The surface that this nanobody covers on a cysteine-rich CPCC domain-containing protein from Bacillota is made mostly of loops, with short stretches of strand and helix, and mixes hydrophobic with charged side chains. All structures and effects on binding described here are computed, and experiments would be needed to confirm them.

Target sequence: MKEKFFYLPEAENNLPGEIQPDPQPPKPEGKYPCPCCSCITFPVPREEAVAFICPVCFWENDLFLSREDEPSDENHGLTLAQARENYKTLGVCRRELLPYVRAPRPGELPR

Starting nanobody: DVQLVESGGGLVQPGGSLRLSCAASGRTFSIRIMGWFRQAPGKEREFIGAIKVSNGNTYYALSEKGRFTISRDNSKNTLYLQMNSLRPEDTAVYYCAAKGPFDSRNPDGFDYWGQGTLVTVSS

The two are predicted to dock like this:
Amino acid sequence: MKEKFFYLPEAENNLPGEIQPDPQPPKPEGKYPCPCCSCITFPVPREEAVAFICPVCFWENDLFLSREDEPSDENHGLTLAQARENYKTLGVCRRELLPYVRAPRPGELPR
Amino acid sequence: DVQLVESGGGLVQPGGSLRLSCAASGRTFSIRIMGWFRQAPGKEREFIGAIKVSNGNTYYALSEKGRFTISRDNSKNTLYLQMNSLRPEDTAVYYCAAKGPFDSRNPDGFDYWGQGTLVTVSS
């Protein structure tokens, strides 16, 4: 039995009419910008958001990176620079994750 | 599933030291990051630091002042927190956490949590 399926997020905003399972994952309370998409989705500063996944672009914060062009193991070898470009063009850090992202809420828009 | 069990908490005098342990069991090959958090009474949970399982690299919270050291014994799947020069404000429940399968979407990024171990620093 593969329990990791219980940890995958439900698709949001891209699948009209879909019934959400119960219980739902907790929603983050954003106060700080995501390093990938700049949306205000991080509940704590980037330097404290260990392994937090942005709900808008799905970039997993990787505190172990020293450069934006360094491959991130937590993001399947994707660099932050590549993820930023992908968000700009696709609305997601990595194309495969498009079903899982959502549009930013009004309070989450970049300042 | 992964289970995490902390141990090593207790009462210690100011200036003392403690070493906390977190034993991981179950599907431990899926663990990519382990970390330590703490929560003092009436406060929000506070990030202490983390270690990447694949290479042993550590990251410490910016507020951490160099009194705490994170290490891991890969052969025992055990995470450690060495705490030195303890002060009364270090009194808290200390939690071990682990990041599970890739593509998990949890608010904190960690999928598995221990039940915590109490550290009390008092005269």

Both chains are numbered sequentially, without an antibody scheme. Each mutant is made from, and compared with, the current lead, initially the starting nanobody.

Changing alanine 50 to lysine in CDR2 is expected to reduce affinity. The alanine only grazes the target's Val50 and Phe64, and the mutant cannot be placed reliably. A long, charged side chain probably suits this nonpolar spot poorly.

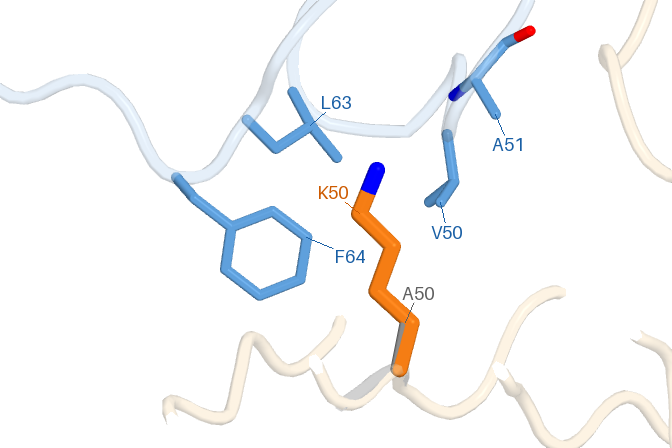
Alanine 50 to lysine, overlaid on the lead's pose near target Val50 and Phe64, with the old side chain gray, the new one orange and target residues blue. The close-ups each come from a single predicted structure, whose polar contacts are dashed; the text counts only contacts that most of the models share.

Lysine 99 to arginine, in CDR3, is expected to leave affinity about the same. Either side chain rests against the target's Ala51 and forms a salt bridge with its Glu60, so the two appear interchangeable here. The lead keeps lysine.

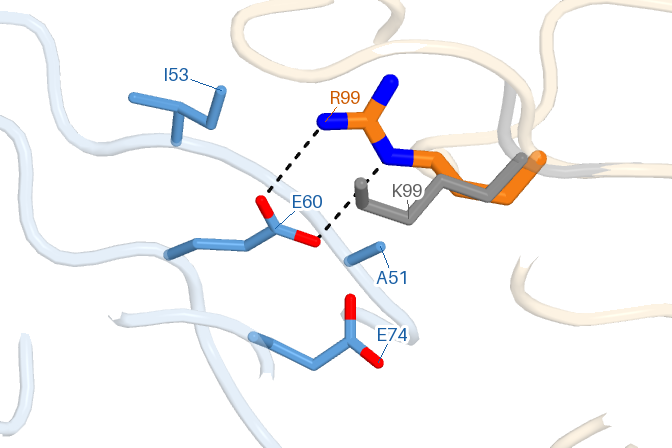
Lysine 99 to arginine, with target Ala51 and Glu60.

Replacing CDR3 arginine 105 with aspartate is expected to enhance affinity. The arginine lies against target Phe58, whereas the aspartate merely brushes target Pro28, so the benefit probably comes from the accompanying shift in pose. Binder Asp103 gains a salt bridge to target Lys27, binder Asp108 a backbone hydrogen bond to target Phe52, and binder Lys52 a contact with target Asp73, although binder Tyr59 loses its hydrogen bond to the target's Glu47 backbone. This mutant becomes the current lead.

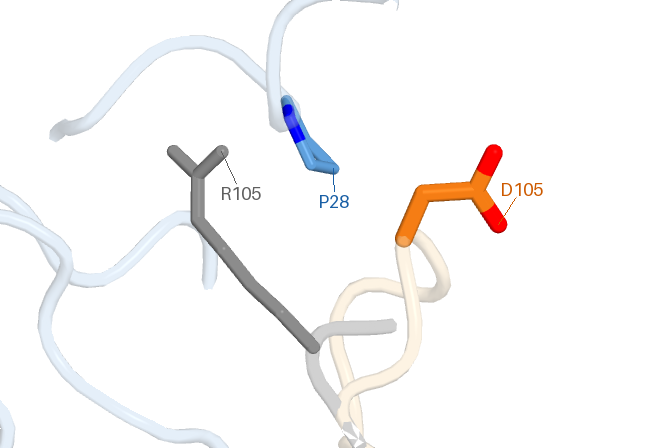
Arginine 105 to aspartate near target Pro28, with the old binder overlaid on the new pose.

With tyrosine 59 changed to aspartate, greatly reduced affinity is expected. The CDR2 ring covers the target's Leu63 and Phe64, a hydrophobic contact that a small carboxylate is unlikely to supply, and no dependable binding mode emerges.

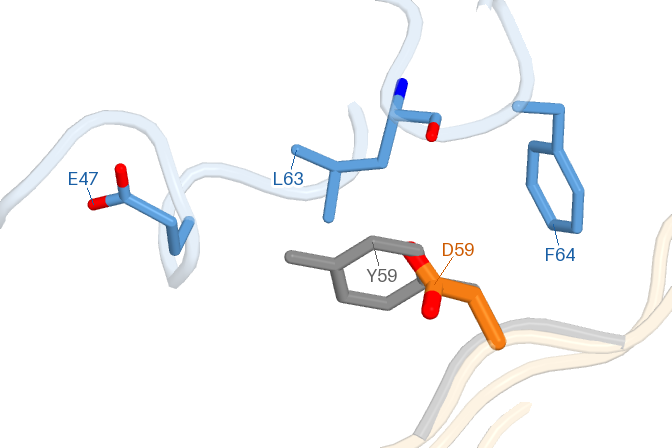
Tyrosine 59 to aspartate, overlaid on the lead's pose beside target Glu47, Leu63 and Phe64.

A mutant combining arginine 32 to lysine in CDR1 with asparagine 106 to aspartate in CDR3 is expected to have reduced affinity. Lys32 keeps the salt bridge to target Glu74 but lacks arginine's packing against it, while residue 106 stays at the fringe. The backbone bond from binder Asp108 to target Phe52 also disappears. Neither replacement can be blamed individually.

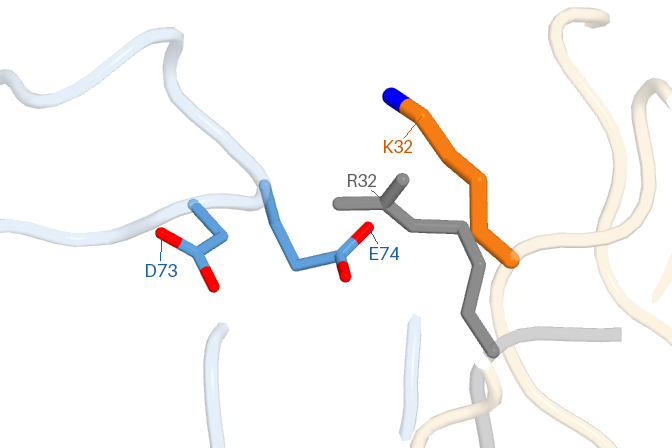
Arginine 32 to lysine, with target Asp73 and Glu74.

Lysine 52 to methionine, in CDR2, is expected to reduce affinity. The lysine lies along target Phe64 and pairs with two target carboxylates, Asp62 and Asp73. With methionine the nanobody sits differently, and this residue meets target Pro110 instead, suggesting that the charge helps to orient the binder.

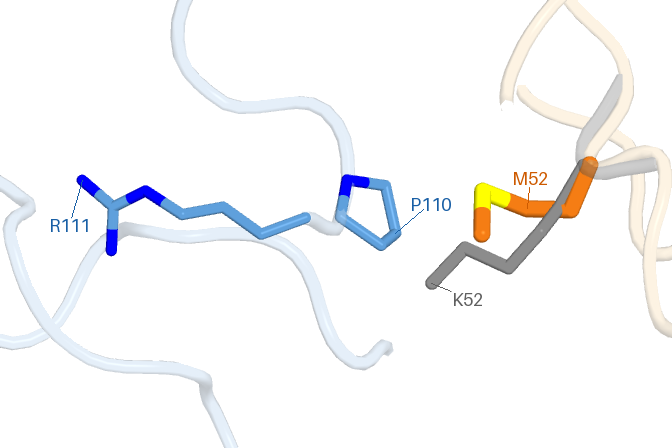
Lysine 52 to methionine near target Pro110 and Arg111, with the old binder overlaid on the new pose.

For proline 107 to phenylalanine in CDR3, the expectation is reduced affinity. Proline nestles against the target's Pro28 and Pro43, but the larger ring finds no lasting partner. The pose shifts, and new contacts around target Glu47, Glu48 and Leu63 apparently fail to offset lost salt bridges to target Asp62 and Lys27.

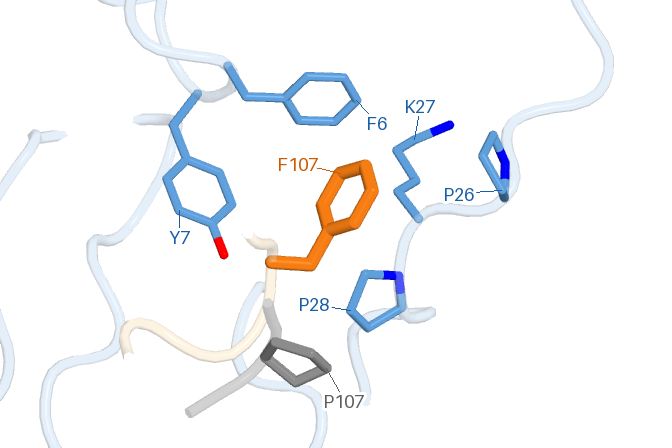
Proline 107 to phenylalanine near target Tyr7, Lys27 and Pro28, with the old binder overlaid on the new pose.

Changing isoleucine 33 to histidine is expected to reduce affinity sharply. This CDR1 isoleucine contacts the target's Phe64 and Glu74, and the mutant has no convincing pose. A flat, polar ring may be a poor substitute for the branched hydrocarbon.

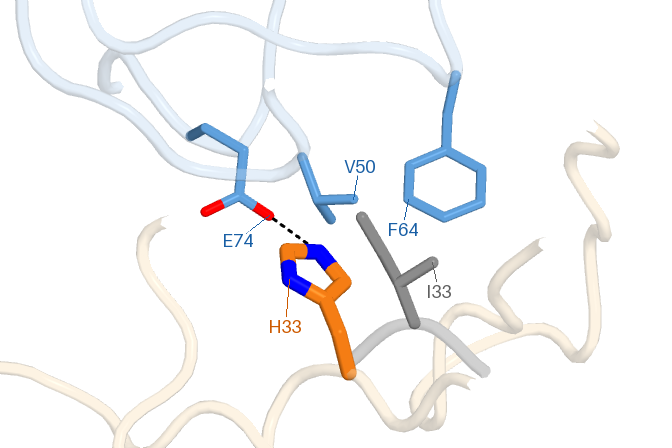
Isoleucine 33 to histidine, with target Val50, Phe64 and Glu74.

Tyrosine 59 to phenylalanine is expected to reduce affinity. Both rings cover target Leu63 and Phe64, so the contacts do not explain the loss. Together with the costlier aspartate replacement, it suggests that both ring and hydroxyl contribute.

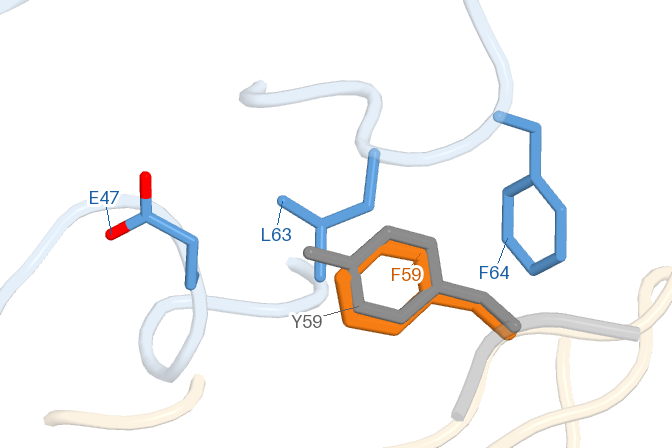
Tyrosine 59 to phenylalanine, with target Glu47, Leu63 and Phe64.

When CDR2 serine 54 becomes aspartate, a large reduction in affinity is expected. The serine hydrogen-bonds to target Asp73, and the mutant cannot be positioned with confidence. Repulsion between neighboring carboxylates is a likely cause.

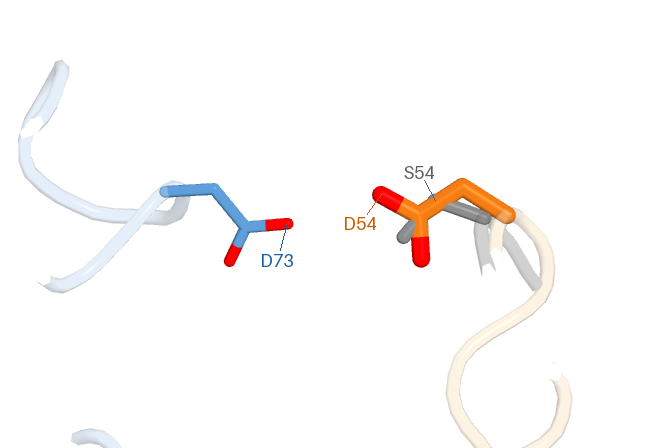
Serine 54 to aspartate, overlaid on the lead's pose beside target Asp73.

Phenylalanine 110 to tyrosine, in CDR3, is expected to reduce affinity severely. The phenylalanine presses against target Val50, while tyrosine leaves the pose uncertain, perhaps because its hydroxyl lacks room or a polar partner.

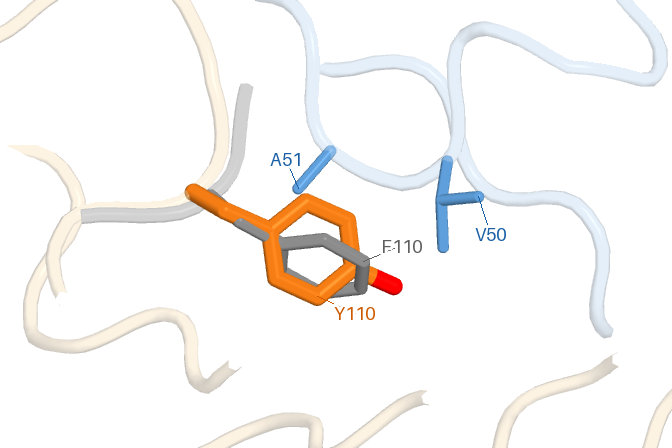
Phenylalanine 110 to tyrosine, overlaid on the lead's pose beside target Val50 and Ala51.

Together, asparagine 57 to glutamate in CDR2 and asparagine 106 to serine are expected to reduce affinity greatly. Residue 57 still meets target Phe64, and residue 106 gives up only a glancing contact with target Phe52. Elsewhere, despite gains around target Glu47, binder Lys52 loses its salt bridge to target Asp62, and binder Ile33 parts from target Glu74. Extra negative charge near this acidic patch may be responsible, but the two effects cannot be separated.

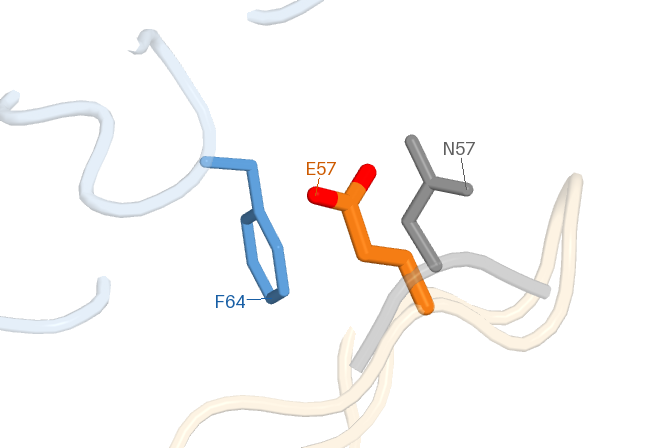
Asparagine 57 to glutamate, with target Phe64.

Changing lysine 52 to tyrosine is expected to reduce affinity steeply. No reliable pose is found. Like methionine, tyrosine cannot form salt bridges with target Asp62 and Asp73, and its bulk may add a further penalty.

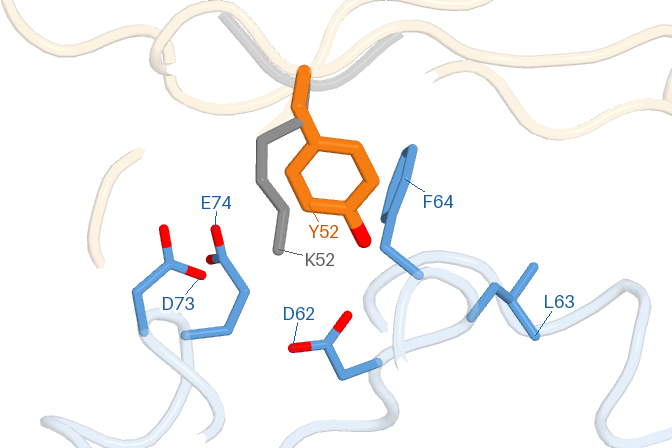
Lysine 52 to tyrosine, overlaid on the lead's pose among target Asp62, Phe64 and Asp73.

The paired CDR3 replacements serine 104 to proline and proline 107 to leucine are expected to enhance affinity. In a shifted pose, residue 104 trades a faint contact with target Lys27 for packing against target Tyr100. Residue 107 leaves the target's Pro28 and Pro43 for its hydrophobic Ile53, Pro55 and Phe58, and forms a backbone hydrogen bond with Ile53. Unlike proline, leucine has a backbone NH to donate, and it may fit where phenylalanine does not, though neither replacement is tested alone. Binder Phe37 also reaches target Leu8 and binder Tyr59 regains its hydrogen bond, while binder Asp103 loses its salt bridge. Both replacements join Asp105 in the current lead.

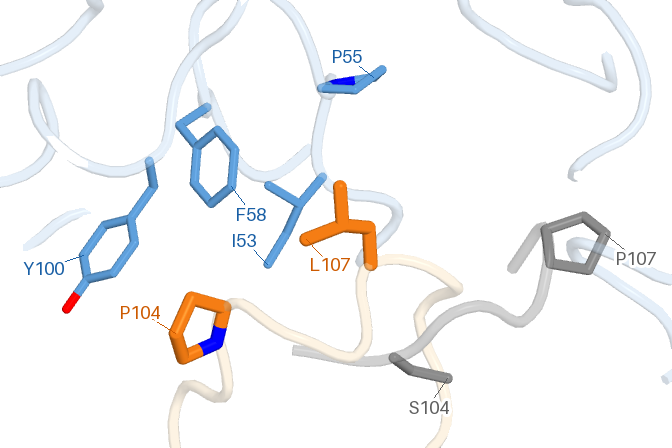
Serine 104 to proline and proline 107 to leucine near target Ile53, Pro55, Phe58 and Tyr100, with the old binder overlaid on the new pose.

Lysine 99 to arginine, made in this lead, is expected to enhance affinity. Arginine keeps the contact with target Ala51 and adds a hydrogen bond to its backbone. Binder Arg32 gains a salt bridge to target Glu60, as binder Lys52 loses one to target Asp62. The same replacement is neutral in the starting nanobody, so the altered CDR3 probably positions the guanidinium group more favorably. Arg99 is carried forward.

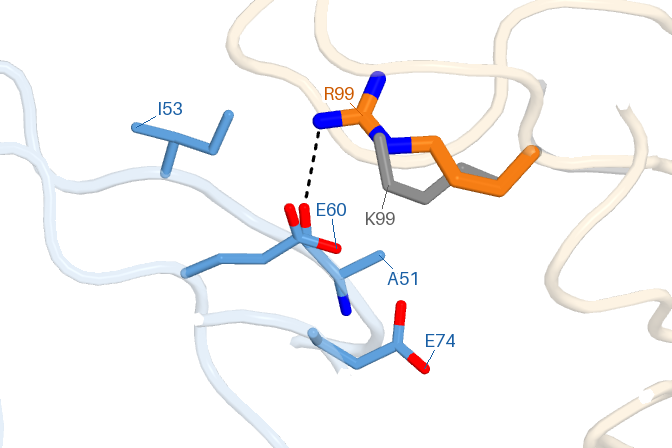
Lysine 99 to arginine, with target Ala51, Ile53, Glu60 and Glu74.

From aspartate 108 to serine in CDR3, reduced affinity is expected. A salt bridge with target Lys27 gives way to a contact with target Tyr7, and binder Arg99 loses its hydrogen bond to target Ala51. The new contact seems too little to repay two polar interactions.

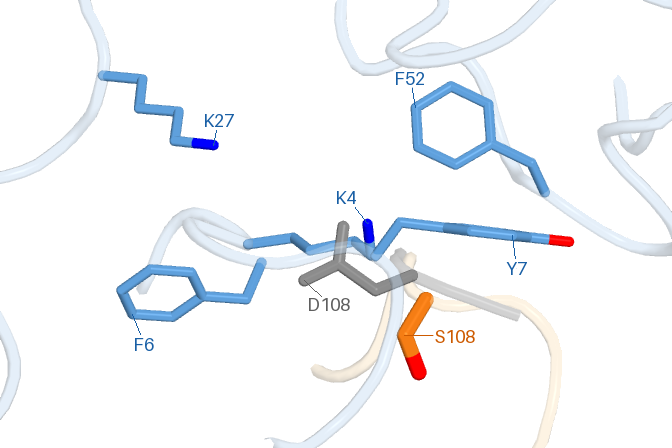
Aspartate 108 to serine, with target Tyr7 and Lys27.

Arginine 99 to proline is expected to reduce affinity drastically. Proline keeps neither the packing nor the hydrogen bond with target Ala51, and its rigid ring may distort the base of CDR3. As the pose shifts, binder Arg32 separates from target Glu60, and binder Phe102 from target Ile53.

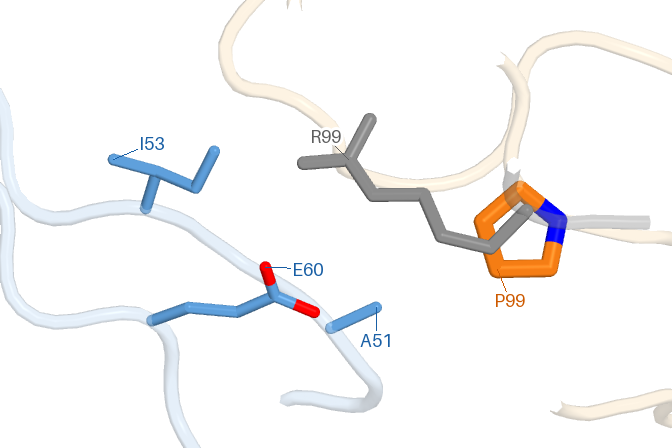
Arginine 99 to proline, with target Ala51, Ile53 and Glu60.

The best design overall carries Arg99, Pro104, Asp105 and Leu107. Its interface is modelled with confidence, and its predicted affinity is far above that of the starting nanobody.

Final sequence: DVQLVESGGGLVQPGGSLRLSCAASGRTFSIRIMGWFRQAPGKEREFIGAIKVSNGNTYYALSEKGRFTISRDNSKNTLYLQMNSLRPEDTAVYYCAARGPFDPDNLDGFDYWGQGTLVTVSS

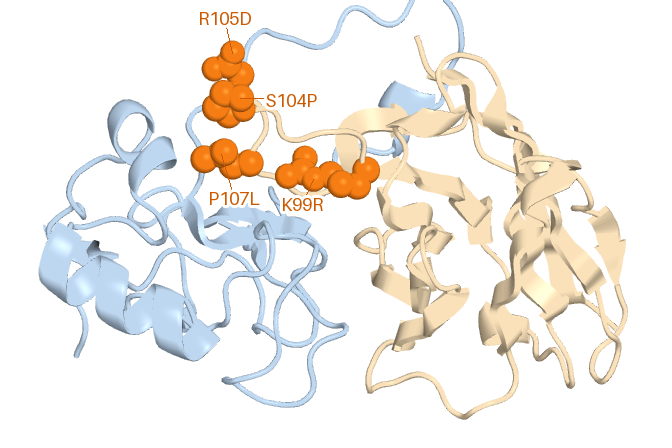
The final complex, with the target pale blue, the binder pale orange and the side chains that differ from the start as orange spheres.

Against the target's acidic Glu60, Asp62, Asp73 and Glu74, the predictions favor a binder with arginine at 32, lysine at 52 and a small hydrogen-bonding serine at 54. The neighboring hydrophobic patch of Val50, Leu63 and Phe64 is best served by binder Ile33, Tyr59 and Phe110, with a small residue at 50. In CDR3, they favor arginine at 99 to reach the target backbone, aspartate over arginine at 105, aspartate at 108 facing target Lys27, and the pair Pro104 and Leu107, which join binder Phe102 over the target's Ile53, Phe58 and Tyr100. They disfavor new acidic residues in CDR2, loss of the charge at 52, proline at 99, and more polar side chains at 33, 50 or 110.